Mutations in a minibinder against Thermosphaera aggregans thioredoxin

An arginine projects from a helix of the target, thioredoxin from Thermosphaera aggregans, placing a positive charge beside a largely nonpolar patch and an exposed strand edge. The starting design, a 70-residue minibinder, covers this site. All structures and binding effects described here are model predictions, not experimental findings.

Target sequence: MYELNSREEFERALTANELVIIEYYYPGSKESSILSETIKELEKHIDPNIFVCKVNALREDITGEKLSPTPLIRVYYKGAMIFEQKGVFENLDLNVQVLRRGIRSTLASKGVKIRV

Starting binder sequence: QFVYPGYVFVTLTDDPAVNYLFRALSEIKPKNYKKLQEKFKELDKKGKSGEEIKEALKKVVEEIKKAEAQ

Co-folded model of the target and the binder:
């Protein structure tokens, strides 16, 4: 999974890609590890043109915001956030089902036809 | 907004089942999370709509709350 290491990379991820999935991780967090595994499984089912990446949530200089120490996933369409989930379940299959359902619903309501 | 494992989950989505699942976990004790989660997984695998899943989860939550109040 590509890691965003600068503000410029973060902004380019949002402006250069139609759909972006960003994991906001906390180093050493078990919950972040579970979310990373979930996203790896999710990647097997989604449009290959979706840009999937991660950022250290402690890097306020990169994200532009101060975040709570909780694993976070966001989905951006044409630079605008359309989906956010704070927290992760222990069950991998549940996590994938919840993400796929939640992201699909938001895309459908916007008339966006990208496979998730 | 800080979410500690087992207490509060937050999501931004239009799916009524996912939104309800995250809200409902804040309304019950952690020992009962699995019952609710397994019901979600079952109905999603069966292809139920978000509203159908939400209504089914509401019934499970009411049963859980009733048991927790005793």

The arginine, target R101, initially forms salt bridges with binder D15 and D44. Binder residues 10 to 12 run as a strand along target E84 to K86, while two binder helices cover target F89, L94 and V98. Each variant is compared with the template, the best design up to that point.

1. D15->Y/D44->N/K45->Y comes out far behind in the prediction. In the template, binder loop residue D15 and second-helix residue D44 both pair with target R101 and hydrogen-bond to S105 and Q97, respectively, while binder K45 only grazes Q97. The variant has no reliable pose, so its contacts cannot be read. Removing both negative charges around the arginine is a plausible cause, although the three mutations are not separated. The starting design remains the template.

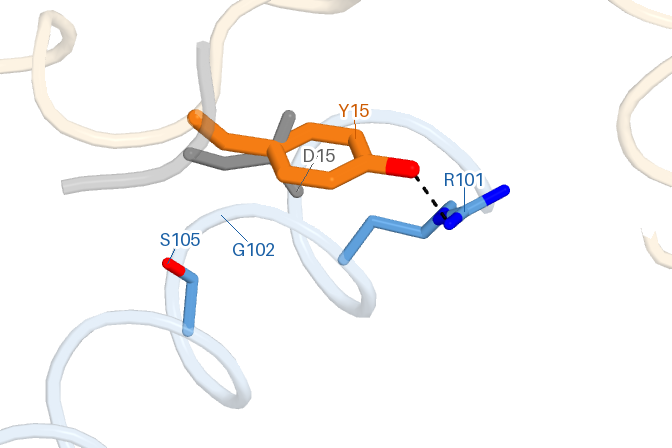
D15->Y near target R101, G102 and S105, with the old side chain in gray, the new one in orange and target residues in blue. Only one of the repeated predictions is pictured each time, with dashes for its possible hydrogen bonds; the text counts only contacts that most of the models share.

2. V8->P/V10->S/L12->I gives a predicted gain and becomes the template. Binder loop position 8 has no stable target contact before or after. In the strand, S10 keeps the backbone hydrogen bond to target K86 but gives up the valine's packing there, and I12 keeps its backbone bond and packing with target E84 while losing F83. These contacts do not explain the gain. Proline may stiffen the loop and β-branched isoleucine may favor the strand, but no single mutation can be credited.

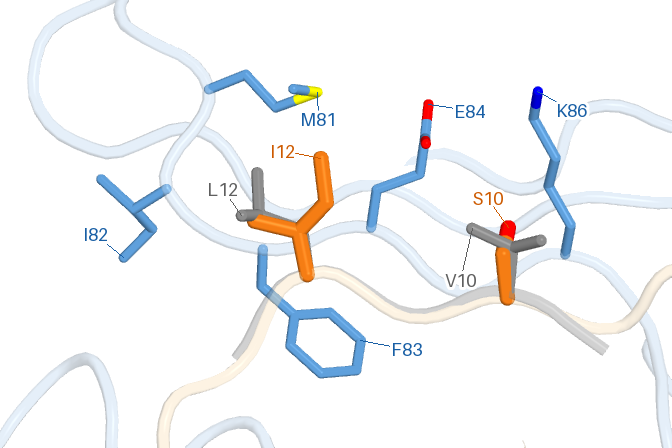
L12->I and V10->S beside target F83, E84 and K86.

3. D15->T/F22->Q/K48->H produces a large predicted loss and is discarded. In the template, binder D15 pairs with target R101, F22 on the first helix lies against target Q85, F89 and V98, and the backbone of loop residue K48 bonds to R101. The variant cannot be placed with confidence. It removes both a charge partner and an aromatic ring from the interface, either of which could account for the result.

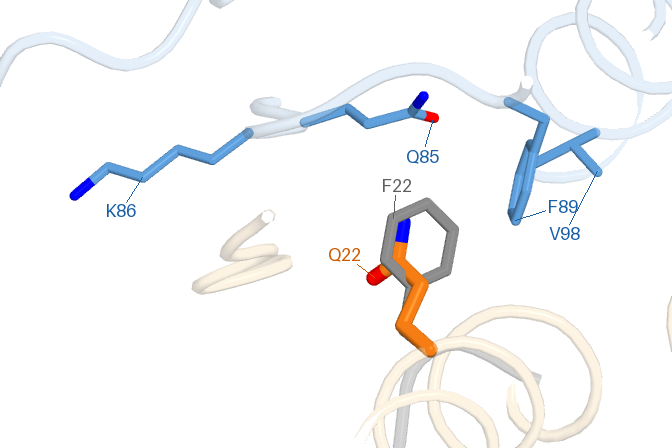
F22->Q near target Q85, F89 and V98, with the variant overlaid on the template's pose.

4. S10->P/A17->G/V18->I ranks lower in the prediction and is not kept. On the binder's first helix, I18 packs against target V98 and R101 just as valine does, and G17 loses alanine's marginal contact with R101. In the strand, P10 no longer makes the backbone bond to target K86. Binder T13 and K41 also lose contacts. Proline has no amide hydrogen and fits strand pairing poorly, while glycine tends to weaken helices, so both may contribute.

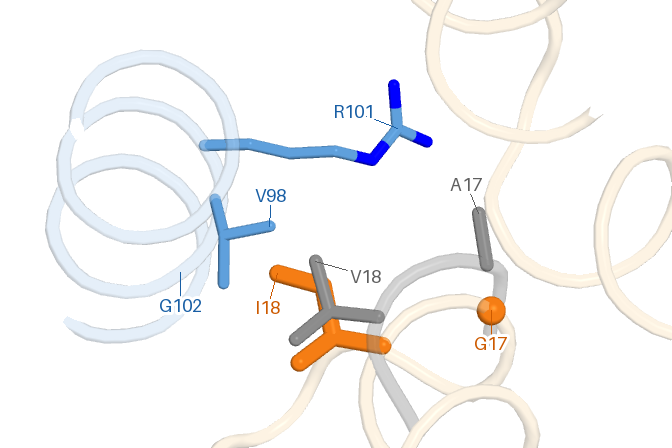
V18->I and A17->G next to target V98, R101 and G102.

5. D14->N/F22->T/F40->S is a much poorer predicted binder, and the template stands. Binder loop residue 14 goes from hydrogen-bonding with target S105 to scarcely reaching it. T22 only brushes target F89, where phenylalanine covers Q85, F89 and V98. On the second helix, S40 trades packing on target L94, V98 and R101 for a hydrogen bond to Q97. New contacts from binder Y4 and F9 do not compensate. Small polar side chains probably leave the nonpolar patch poorly covered, though the cost cannot be divided among the mutations.

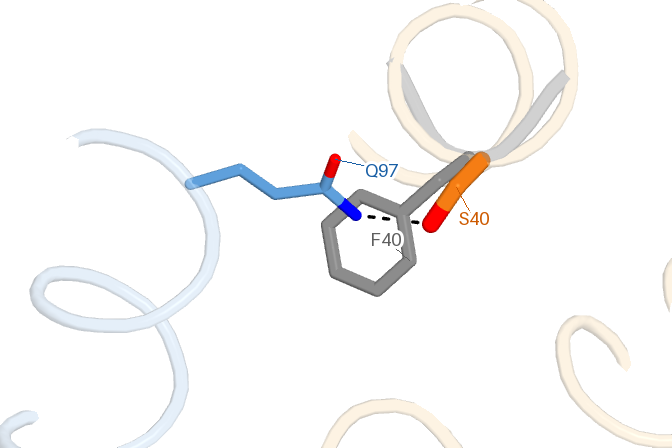
F40->S near target Q97, with the template binder overlaid on the variant's pose.

6. L21->V comes out behind in the prediction and is dropped. From the binder's first helix, leucine packs against target F89, which the shorter valine hardly reaches. Binder F40 also loses target L94, and K41 its hydrogen bond to N91, although Y7 and T13 gain contacts. Nonpolar character alone seems insufficient here, and leucine's length and better helix preference may both matter.

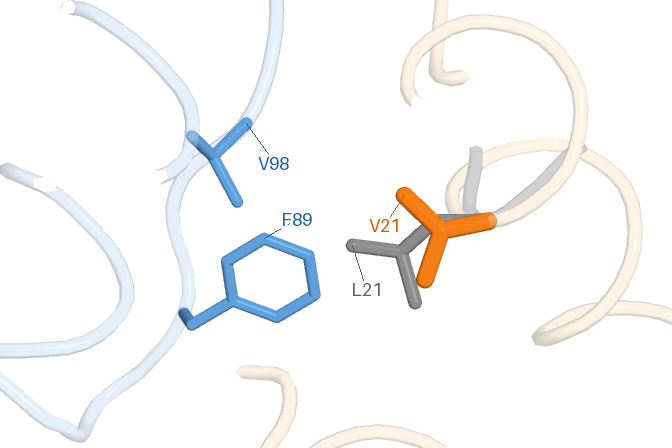
L21->V beside target F89 and V98.

7. T13->V leaves the prediction about level, so threonine stays. This binder loop residue packs on target F83 and G102 in either form, but valine lacks the hydroxyl that bonds to the G102 backbone. Neighboring binder D14 gains contacts with target T106 and S109, while F40 and K41 lose some elsewhere. The hydroxyl appears dispensable when a side chain of similar shape fills the space.

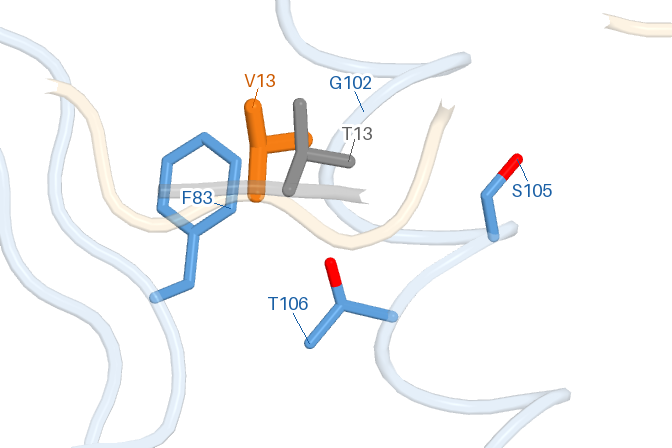
T13->V among target F83, G102, S105 and T106.

8. T11->V ranks higher in the prediction and is adopted as the template. In the binder strand, threonine hydrogen-bonds to the backbone of target E84, whereas valine packs against target F83 and Q85. Replacing the hydroxyl with a methyl group preserves the branched shape that suits a strand. The result suggests that nonpolar contact beside the F83 ring is worth more than the lost bond.

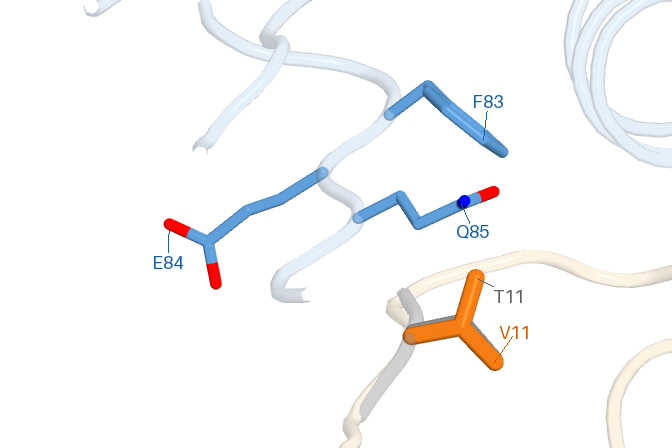
T11->V against target F83, E84 and Q85.

9. L21->N brings a predicted loss and is rejected. Leucine's packing on target F89 gives way to glancing contacts with F89 and V98. Binder V18 and F40 also lose their packing on target V98 and L94, respectively, and D14 loses its packing on S105. Like valine, asparagine falls short of the F89 ring, which suggests that a full-length nonpolar side chain here helps seat the binder's helices.

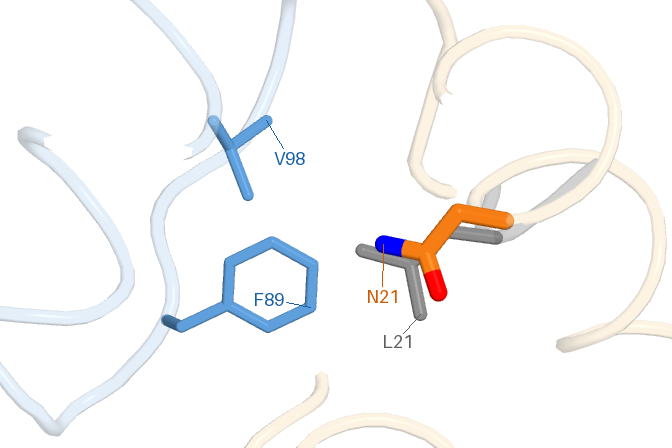
L21->N beside target F89 and V98.

10. K48->Y makes no appreciable difference to the prediction, and the template is unchanged. This binder loop position hydrogen-bonds to target R101 through its backbone with either residue. A main-chain contact places few demands on the side chain, which probably explains why an aromatic ring can replace a positive charge.

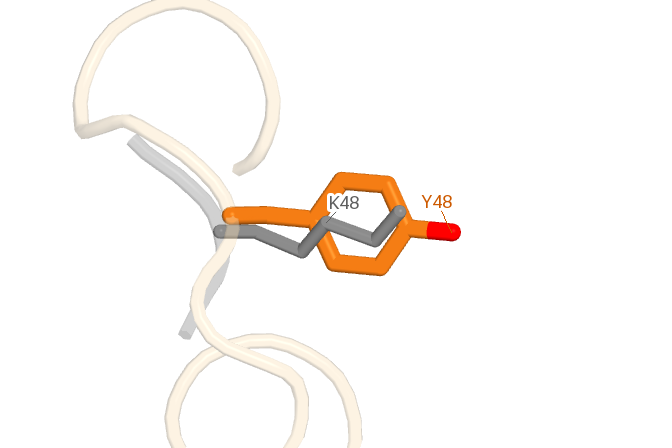
K48->Y, with no target residue near enough to be shown.

11. F9->H ranks about the same in the prediction and is not carried forward. In the loop before the binder strand, phenylalanine rests on target G87, V88 and F89. Histidine instead packs on and hydrogen-bonds to target T70, and makes a backbone bond with K86. Binder P8 takes over the vacated surface, while L25 loses target F89. The loop seems able to rearrange into a comparable set of contacts.

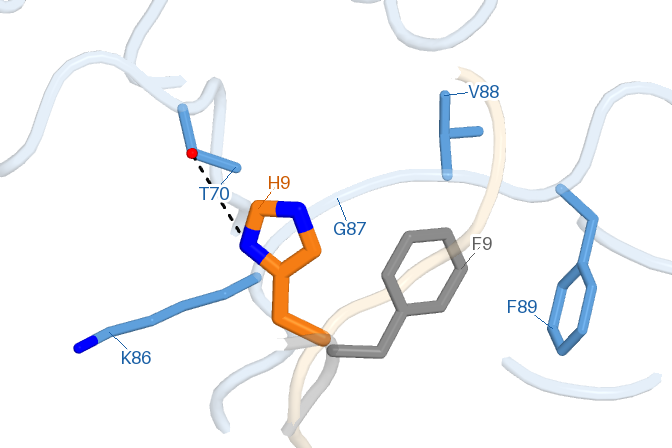
F9->H near target T70, K86, G87, V88 and F89.

12. D15->L falls far behind in the prediction and is discarded. Binder D15 forms a salt bridge with target R101, packs on R101 and S105, and bonds to S105 through its backbone. Leucine holds no stable contact, the binder shifts on the target, and binder F9 and T13 lose packing. This single mutation shows that replacing D15 can alone cause a large predicted loss, consistent with variants 1 and 3. Since leucine is roughly similar in shape, the carboxylate is probably what matters.

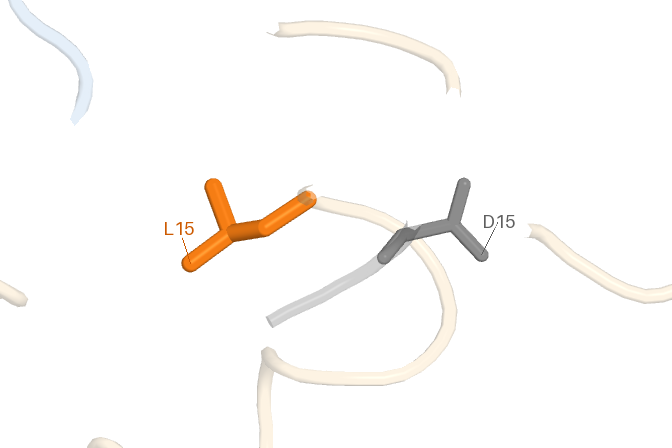
D15->L, with the template binder overlaid on the variant's pose and no target residue near enough to be shown.

13. K41->M is a better predicted binder and becomes the template. On the binder's second helix, lysine hydrogen-bonds to target N91 and packs on L94 and Q97. Methionine gives up the N91 bond but packs across N91, D93, L94 and Q97, and retains the backbone bond to Q97. Binder F2 also gains contact with target V88. A flexible, uncharged side chain probably covers the surface around L94 without the cost of partly burying a charge.

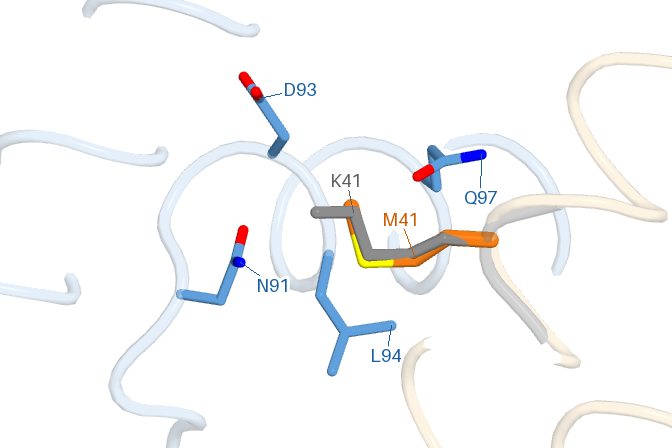
K41->M against target N91, D93, L94 and Q97.

14. Y4->W yields neither a predicted gain nor a loss, and tyrosine is retained. In the binder's N-terminal loop, tyrosine hydrogen-bonds to target E31 and packs on P69 and T70. Tryptophan also bonds to E31, but packs on that residue instead. Both rings carry a hydrogen-bond donor, which may make them interchangeable beside the glutamate.

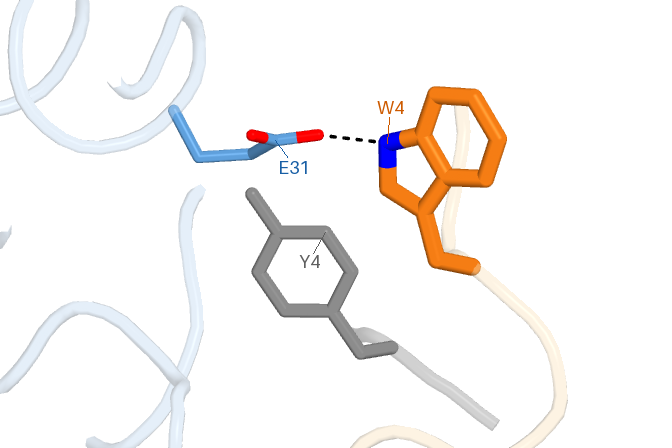
Y4->W near target E31, with the template binder overlaid on the variant's pose.

15. K45->V is neutral in the prediction and is not adopted. Lysine and valine alike only skim target Q97 from the binder's second helix. With so little contact, the lysine's charge and length appear to contribute little.

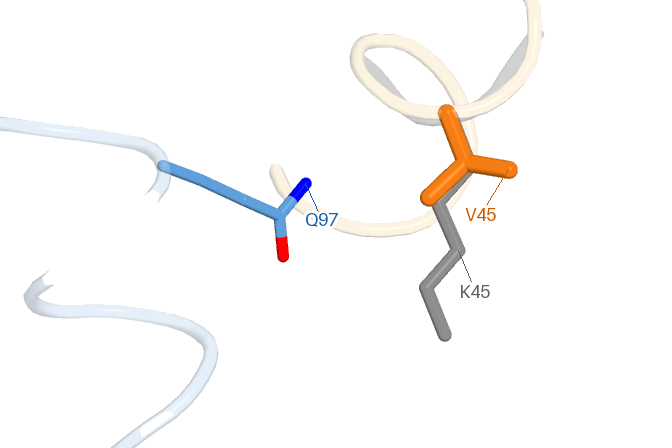
K45->V near target Q97.

16. With Y7->E, the predicted ranking hardly moves, and the template stays. Binder Y7, in the N-terminal loop, packs on target S68 and P69, while glutamate makes no lasting contact. Losing the ring without a clear penalty suggests that this packing is peripheral.

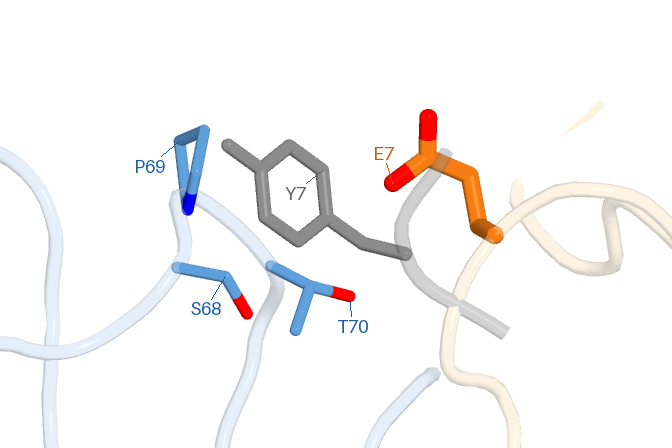
Y7->E near target S68, P69 and T70.

17. S10->E comes out about even in the prediction and is not kept. The binder strand retains its backbone bond to target K86, and glutamate adds a salt bridge to the same lysine. Binder Q1 also gains a backbone bond to target E90. The new ion pair may be too exposed to water to offer a net benefit.

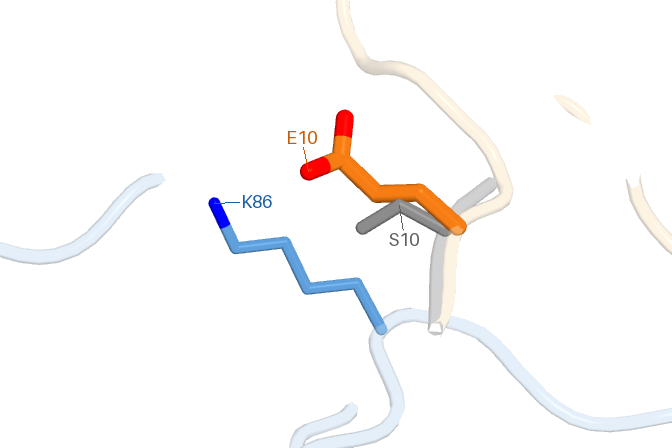
S10->E beside target K86.

The best design overall is variant 13, which carries V8->P/V10->S/T11->V/L12->I/K41->M. It ranks far higher than the starting design in the prediction, and its interface is modelled with confidence.

Final binder sequence: QFVYPGYPFSVITDDPAVNYLFRALSEIKPKNYKKLQEKFMELDKKGKSGEEIKEALKKVVEEIKKAEAQ

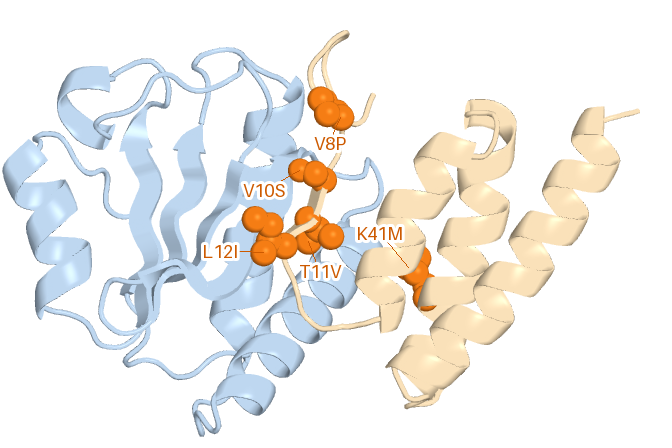
The final complex, with the target in pale blue, the binder in pale orange and side chains that differ from the start as orange spheres.

The predictions favor a binder that meets target R101 with negative charge, above all through aspartate at binder position 15. D44 makes a similar salt bridge but is never mutated alone. They also favor backbone pairing of binder positions 10 and 12 with target K86 and E84, with valine at 11 against target F83 and Q85.

Over target F89, L94 and V98, the preferred side chains are sizable and nonpolar: leucine at binder position 21, methionine at 41 and, on evidence from combined mutations only, phenylalanine at 22 and 40. Binder positions 4, 7, 9, 13, 45 and 48 each tolerate the single substitution tried, and an extra salt bridge from position 10 brings no predicted benefit. The changes to avoid are removing the charge at 15, shortening the side chain at 21 and, less certainly, placing proline in the paired strand or small polar residues at 22 and 40.